Client: The target is a ribosomal protein eL8/eL30/eS12/Gadd45 domain-containing protein from Eubacteriales.

Target sequence: MGTPDRTLGALGLCAKARALVCGTPMICEALAGRRKPRLTVLAADNSAATDKRLEDKCRYYGVPTVRIAQDGEALARAVGKSGRLAAVAVTDENLCRLVRSTLDTRNENHNT

Starting minibinder: SFEELYEAAPRLPPEELIRRVERGIREGSPSARYQQLYVLKYAGENIGPEERRRAVRRAERLIEEAERR

Consultant: All structures and binding outcomes here are computed predictions, not laboratory measurements.

Client: The first trial makes two replacements in the binder's third helix, Q35L and Y42F. Q35 rests on target N94 and hydrogen-bonds to its backbone. Y42 lies against target R6 and G9, with a backbone hydrogen bond to R6. Good or bad for binding?

Consultant: Bad, as predicted. L35 touches target L95 and L98, while F42 stays against R6 and G9, but both hydrogen bonds disappear. Binder S31 also loses its bond to target D92, although binder E45 gains a salt bridge with R6. The lost bonds may outweigh the gains, but neither replacement can be blamed alone.

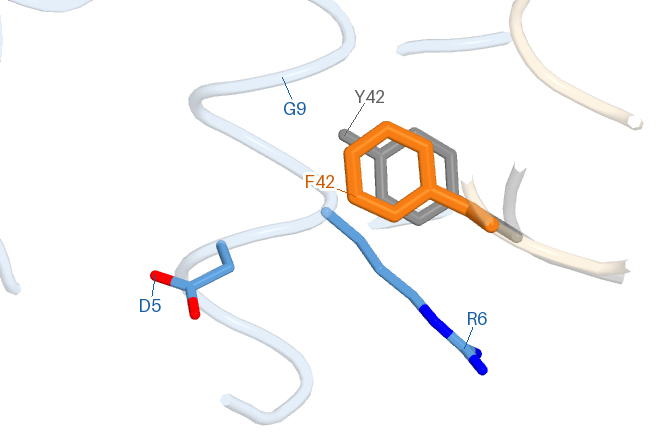
Y42F beside target D5, R6 and G9, with the old side chain gray, the new one orange and target residues blue. Throughout, dashed lines are the polar contacts of just the one model drawn; the text goes by what most predictions agree on, which may be fewer bonds.

Client: What is the net effect of Y34E with Q35F? Y34, Q35's neighbor, sits against target L13, K16 and A17.

Consultant: A large predicted loss, with no reliable bound arrangement. Glutamate puts a charge beside nonpolar groups, and phenylalanine cannot make glutamine's side-chain hydrogen bond. Either could be responsible.

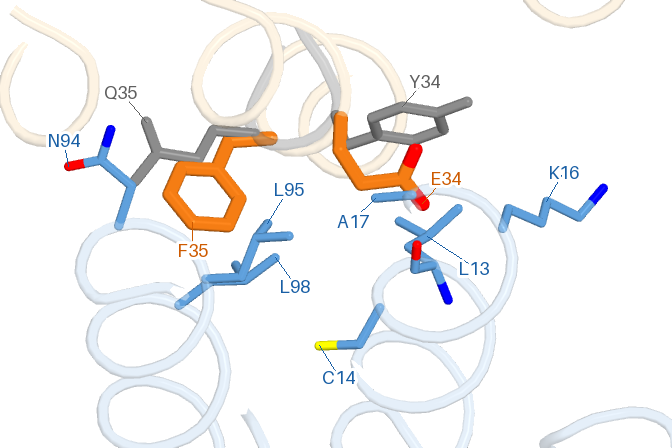
Y34E and Q35F laid onto the earlier pose, with target L13, C14, K16, A17, N94, L95 and L98.

Client: G24, in the binder's second helix, has no consistent contact with the target. Would G24A leave binding unaffected?

Consultant: No, predicted binding drops. Alanine makes no steady contact either, so the interface offers no explanation. Its methyl group might crowd the binder's own fold.

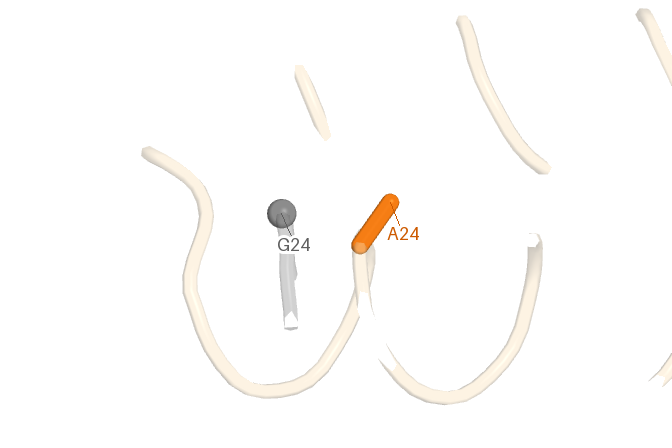
G24A, with no target residue near enough to draw.

Client: Is E3W with Y34L an upgrade over the best design so far? E3, in the first helix, forms a salt bridge with target R97, and Y34 covers target L13, K16 and A17.

Consultant: No, it is a steep predicted downgrade, and the binder's placement becomes uncertain. Tryptophan cannot pair its way into a salt bridge, and leucine lacks tyrosine's broad ring. Their shares of the loss cannot be separated.

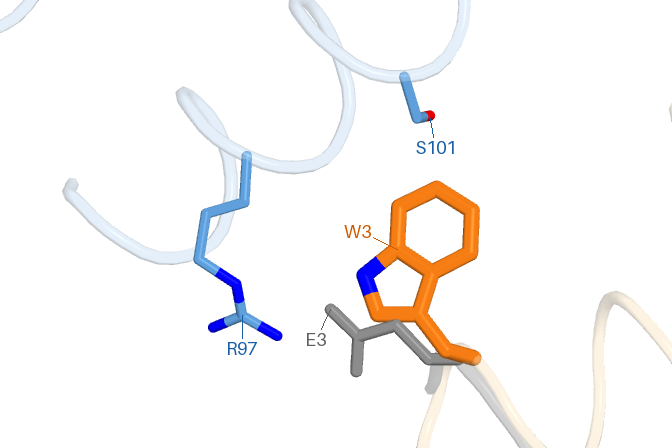
E3W laid onto the earlier pose, beside target R97 and S101.

Client: E60, in the fourth helix, makes a salt bridge with target K16. Is E60G bad news?

Consultant: Yes, modelled binding suffers badly. Glycine has no lasting contact with the target. Losing the charge pair probably matters, and glycine may also loosen the helix.

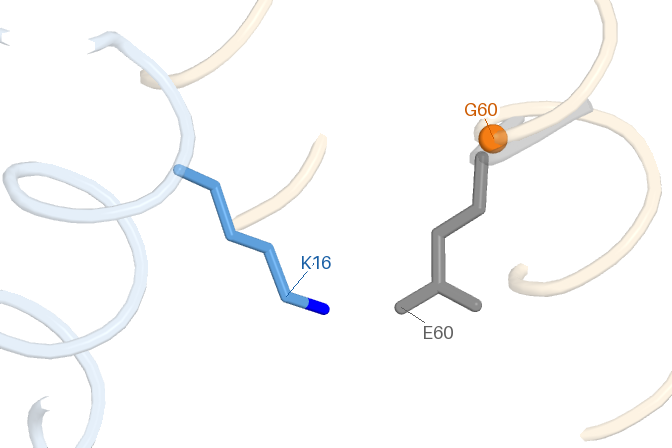
E60G beside target K16.

Client: Is binding lower or higher after Y34K alone, replacing the ring against target L13, K16 and A17?

Consultant: Much lower in the prediction, with no dependable pose. This isolates position 34 as important. A flexible lysine probably covers that patch poorly, and it would bring a positive charge near K16.

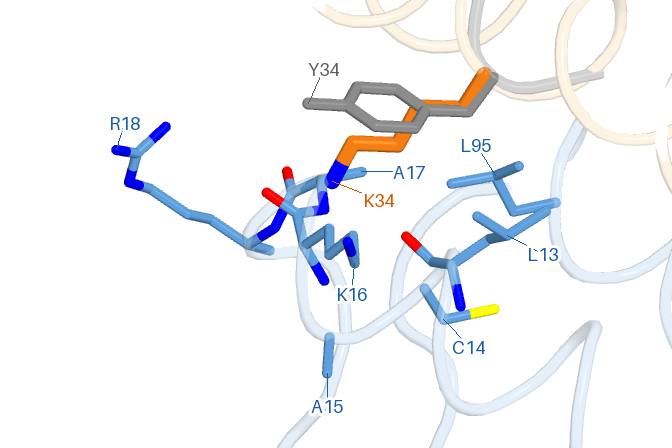
Y34K laid onto the earlier pose, with target L13, C14, A15, K16, A17, R18 and L95.

Client: Next come Y34F and Q35L, at the ring on that same patch and the glutamine bonded to target N94. Good or bad?

Consultant: Very bad, by the prediction, and again the placement is uncertain. Keeping an aromatic ring at 34 is not enough in this pair. The tyrosine hydroxyl may matter, but Q35L also appears in an earlier unfavorable trial, so the cause stays open. The starting design remains the best design so far.

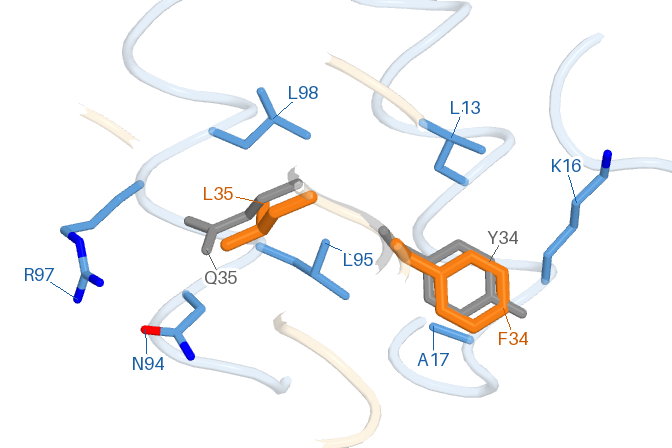
Y34F and Q35L with target L13, K16, A17, N94, L95, R97 and L98.

Client: Y38, in the third helix, nestles among target A10, L13, L98 and T102. What is the net effect of Y38F?

Consultant: A predicted net gain, and it is carried forward. Phenylalanine touches the same residues. A plain ring suits these largely nonpolar surroundings, but the unchanged contacts do not explain the improvement.

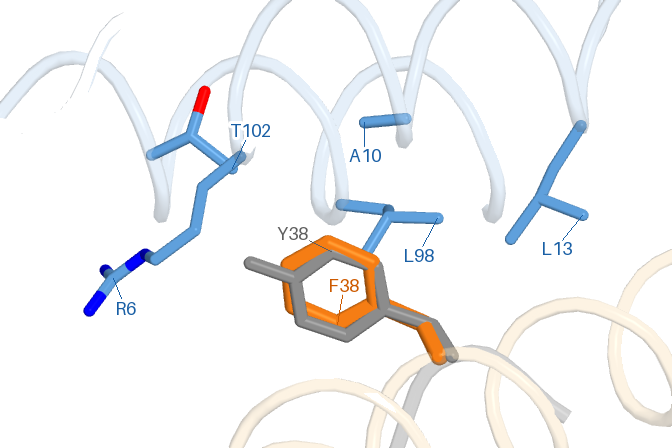
Y38F among target R6, A10, L13, L98 and T102.

Client: In this new best design so far, F2 in the first helix leans on target L98 and S101. Would F2K leave binding unaffected?

Consultant: No, predicted binding falls sharply. Lysine keeps no steady hold on the target, probably because a charged, flexible chain is a poor substitute for a ring against L98.

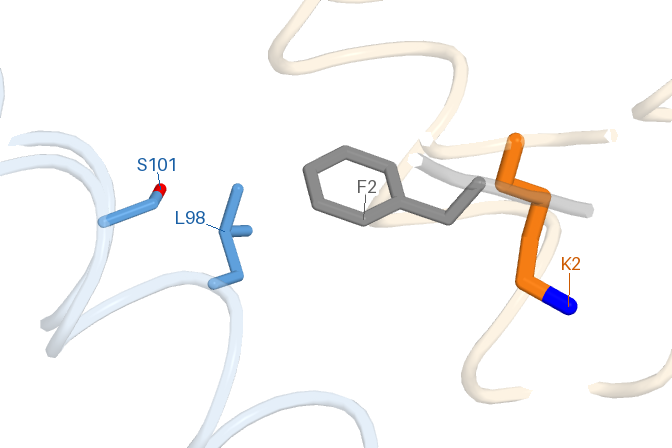
F2K beside target L98 and S101.

Client: Is F2L an upgrade, at that same contact with target L98 and S101?

Consultant: No, it is a major predicted downgrade, without a trustworthy pose. Leucine is nonpolar too, which suggests that the ring's reach or flat shape matters beyond greasiness.

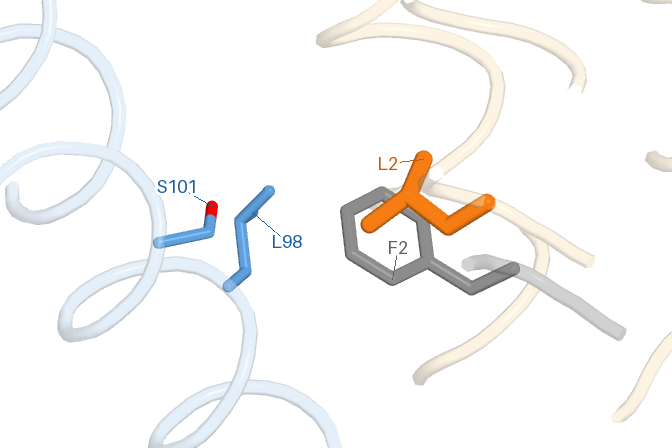
F2L beside target L98 and S101.

Client: And is F2Y bad news for the position facing target L98 and S101?

Consultant: No, good news: predicted binding rises, and Y2 is kept alongside F38. Tyrosine rests on L98, though the S101 contact drops away. This fits a preference for an aromatic ring, but the contacts do not show why tyrosine beats phenylalanine.

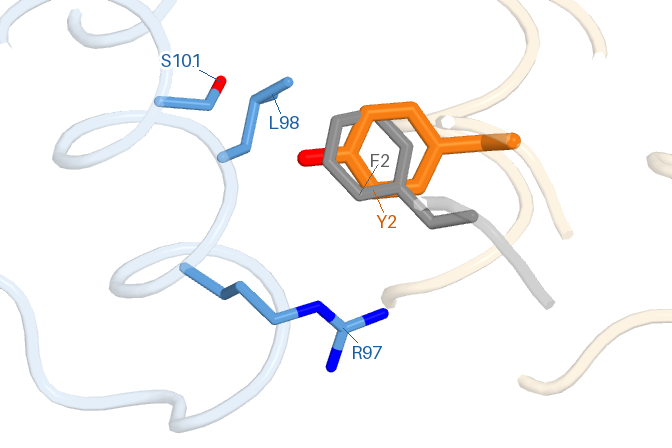
F2Y beside target R97, L98 and S101.

Client: A32, in the third helix, only grazes target N94. Is binding lower or higher after A32L?

Consultant: Lower, as modelled. Leucine presses against N94, and binder Y2 gains a hydrogen bond to target S101, so added contact does not guarantee improvement. A bulky nonpolar group may be unwelcome beside the polar asparagine.

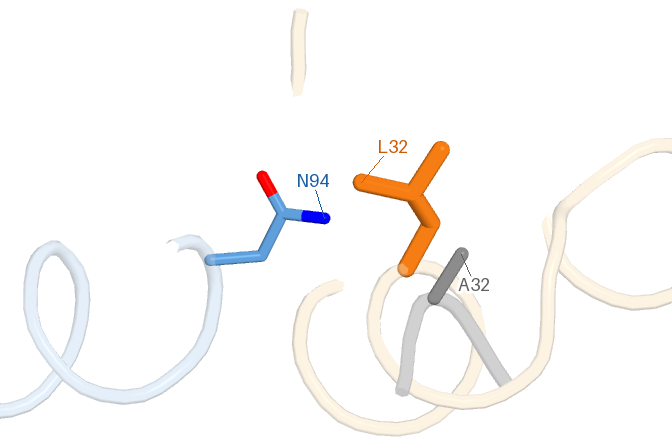
A32L beside target N94.

Client: G48 lies in a binder loop with no regular target contact. Is G48P good or bad?

Consultant: Neither, since predicted binding is about the same. Proline also stays off the target, and the loop seems to tolerate its rigidity. The best design so far keeps G48.

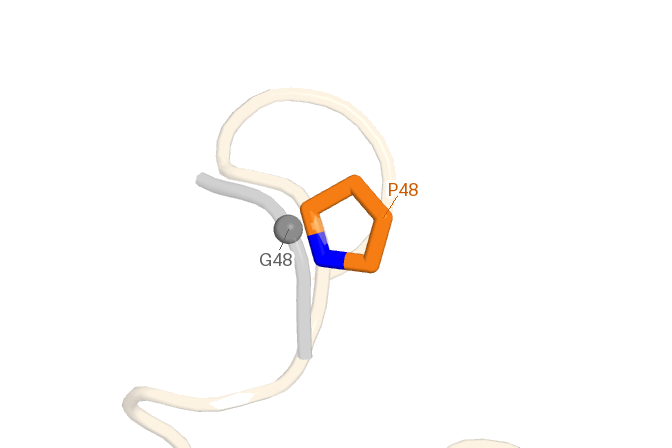
G48P, with no target residue near enough to draw.

Client: What is the net effect of E3D with Y6D? Both sit in the first helix, where E3 pairs with target R97 and Y6 hydrogen-bonds to target R6.

Consultant: A large predicted loss. D3 retains the salt bridge, while D6 has no stable target contact despite its charge. That points toward position 6, where aspartate may be too short. Aspartate is also a poor helix former, so either replacement could contribute.

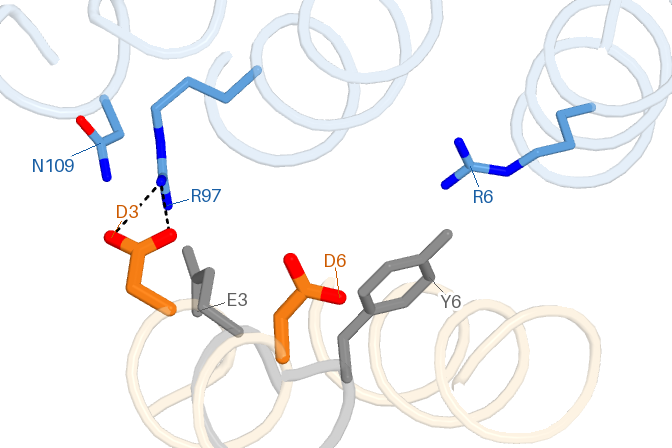
E3D and Y6D with target R6, R97 and N109.

Client: Would A43G with E51R leave binding unaffected? A43 is in a loop and E51 in the fourth helix, and neither has a steady target contact.

Consultant: No, predicted binding rises, and both are carried forward. Neither new residue settles against the target, so contacts cannot account for it. Loop flexibility or the binder's charge balance might, but neither replacement earns the credit alone.

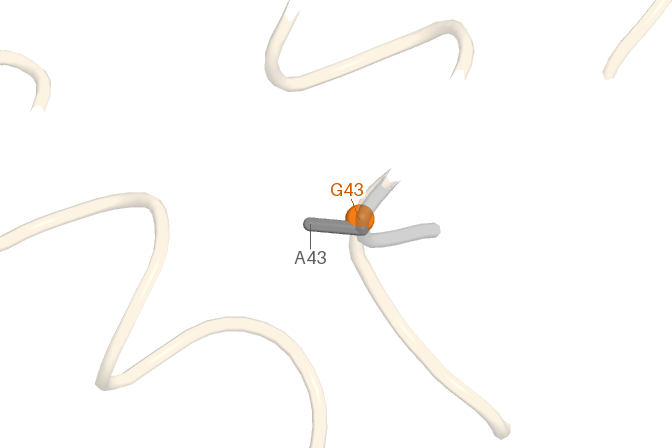
A43G, with no target residue near enough to draw.

Client: Is G44L an upgrade? G44 is in the same loop, also without a consistent target contact.

Consultant: No, it is a predicted downgrade. Leucine gains no firm contact. The loop may need a backbone shape that glycine adopts more easily.

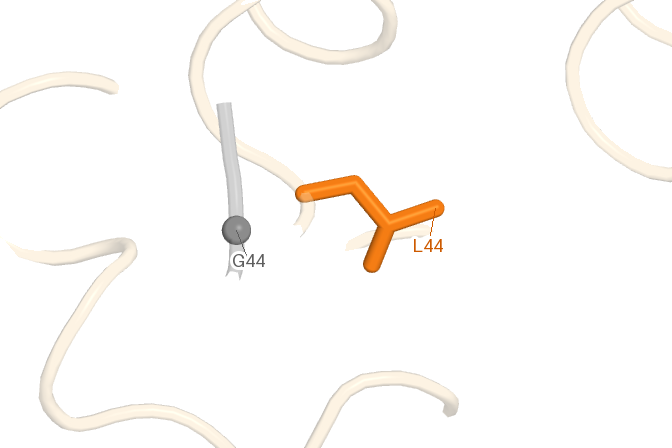
G44L, with no target residue near enough to draw.

Client: F38 now touches target R6, A10, L13, L98 and T102. Is restoring tyrosine with F38Y bad news?

Consultant: No, the predicted news is neutral, and F38 stays. Tyrosine touches the same residues. Phenylalanine's earlier advantage does not recur in this background, so the site appears to accept either ring.

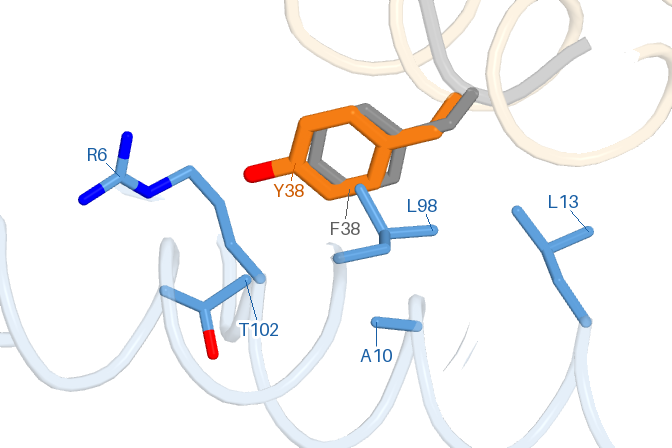
F38Y among target R6, A10, L13, L98 and T102.

Client: Which design is best overall?

Consultant: The one carrying F2Y, Y38F, A43G and E51R. Its predicted binding is far better than the starting design's, and its interface is modelled with confidence.

Final sequence: SYEELYEAAPRLPPEELIRRVERGIREGSPSARYQQLFVLKYGGENIGPERRRRAVRRAERLIEEAERR

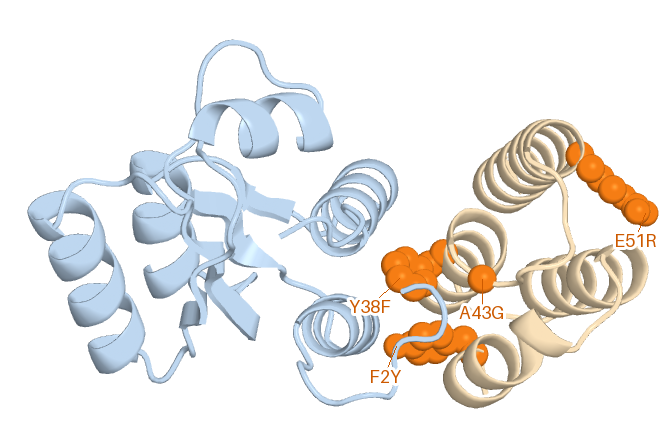
The final complex, with the target pale blue, the binder pale orange and side chains that differ from the start as orange spheres.

Client: What does this target want from a binder?

Consultant: The predictions favor aromatic rings on its largely nonpolar helical surface. That means tyrosine at binder position 2 against target L98, tyrosine at 34 against target L13, K16 and A17, and phenylalanine or tyrosine at 38 among target A10, L13, L98 and T102. Binder L37 adds cover on target L13, and Y42 on target R6 and G9.

Around those rings, the favored design has polar partners: binder E60 for target K16, E3 for target R97, Y6 for target R6, S31 for target D92 and N94, and Q35 for the backbone of N94. Of these, only E60 is tested alone, so the case for the others is less direct.

The predictions argue against lysine or leucine at binder position 2, lysine at 34, glycine at 60 and leucine at 32, and every variant replacing Y34 or Q35 fares worse. Away from the interface, they favor keeping G24 and G44 and taking G43 and R51 together.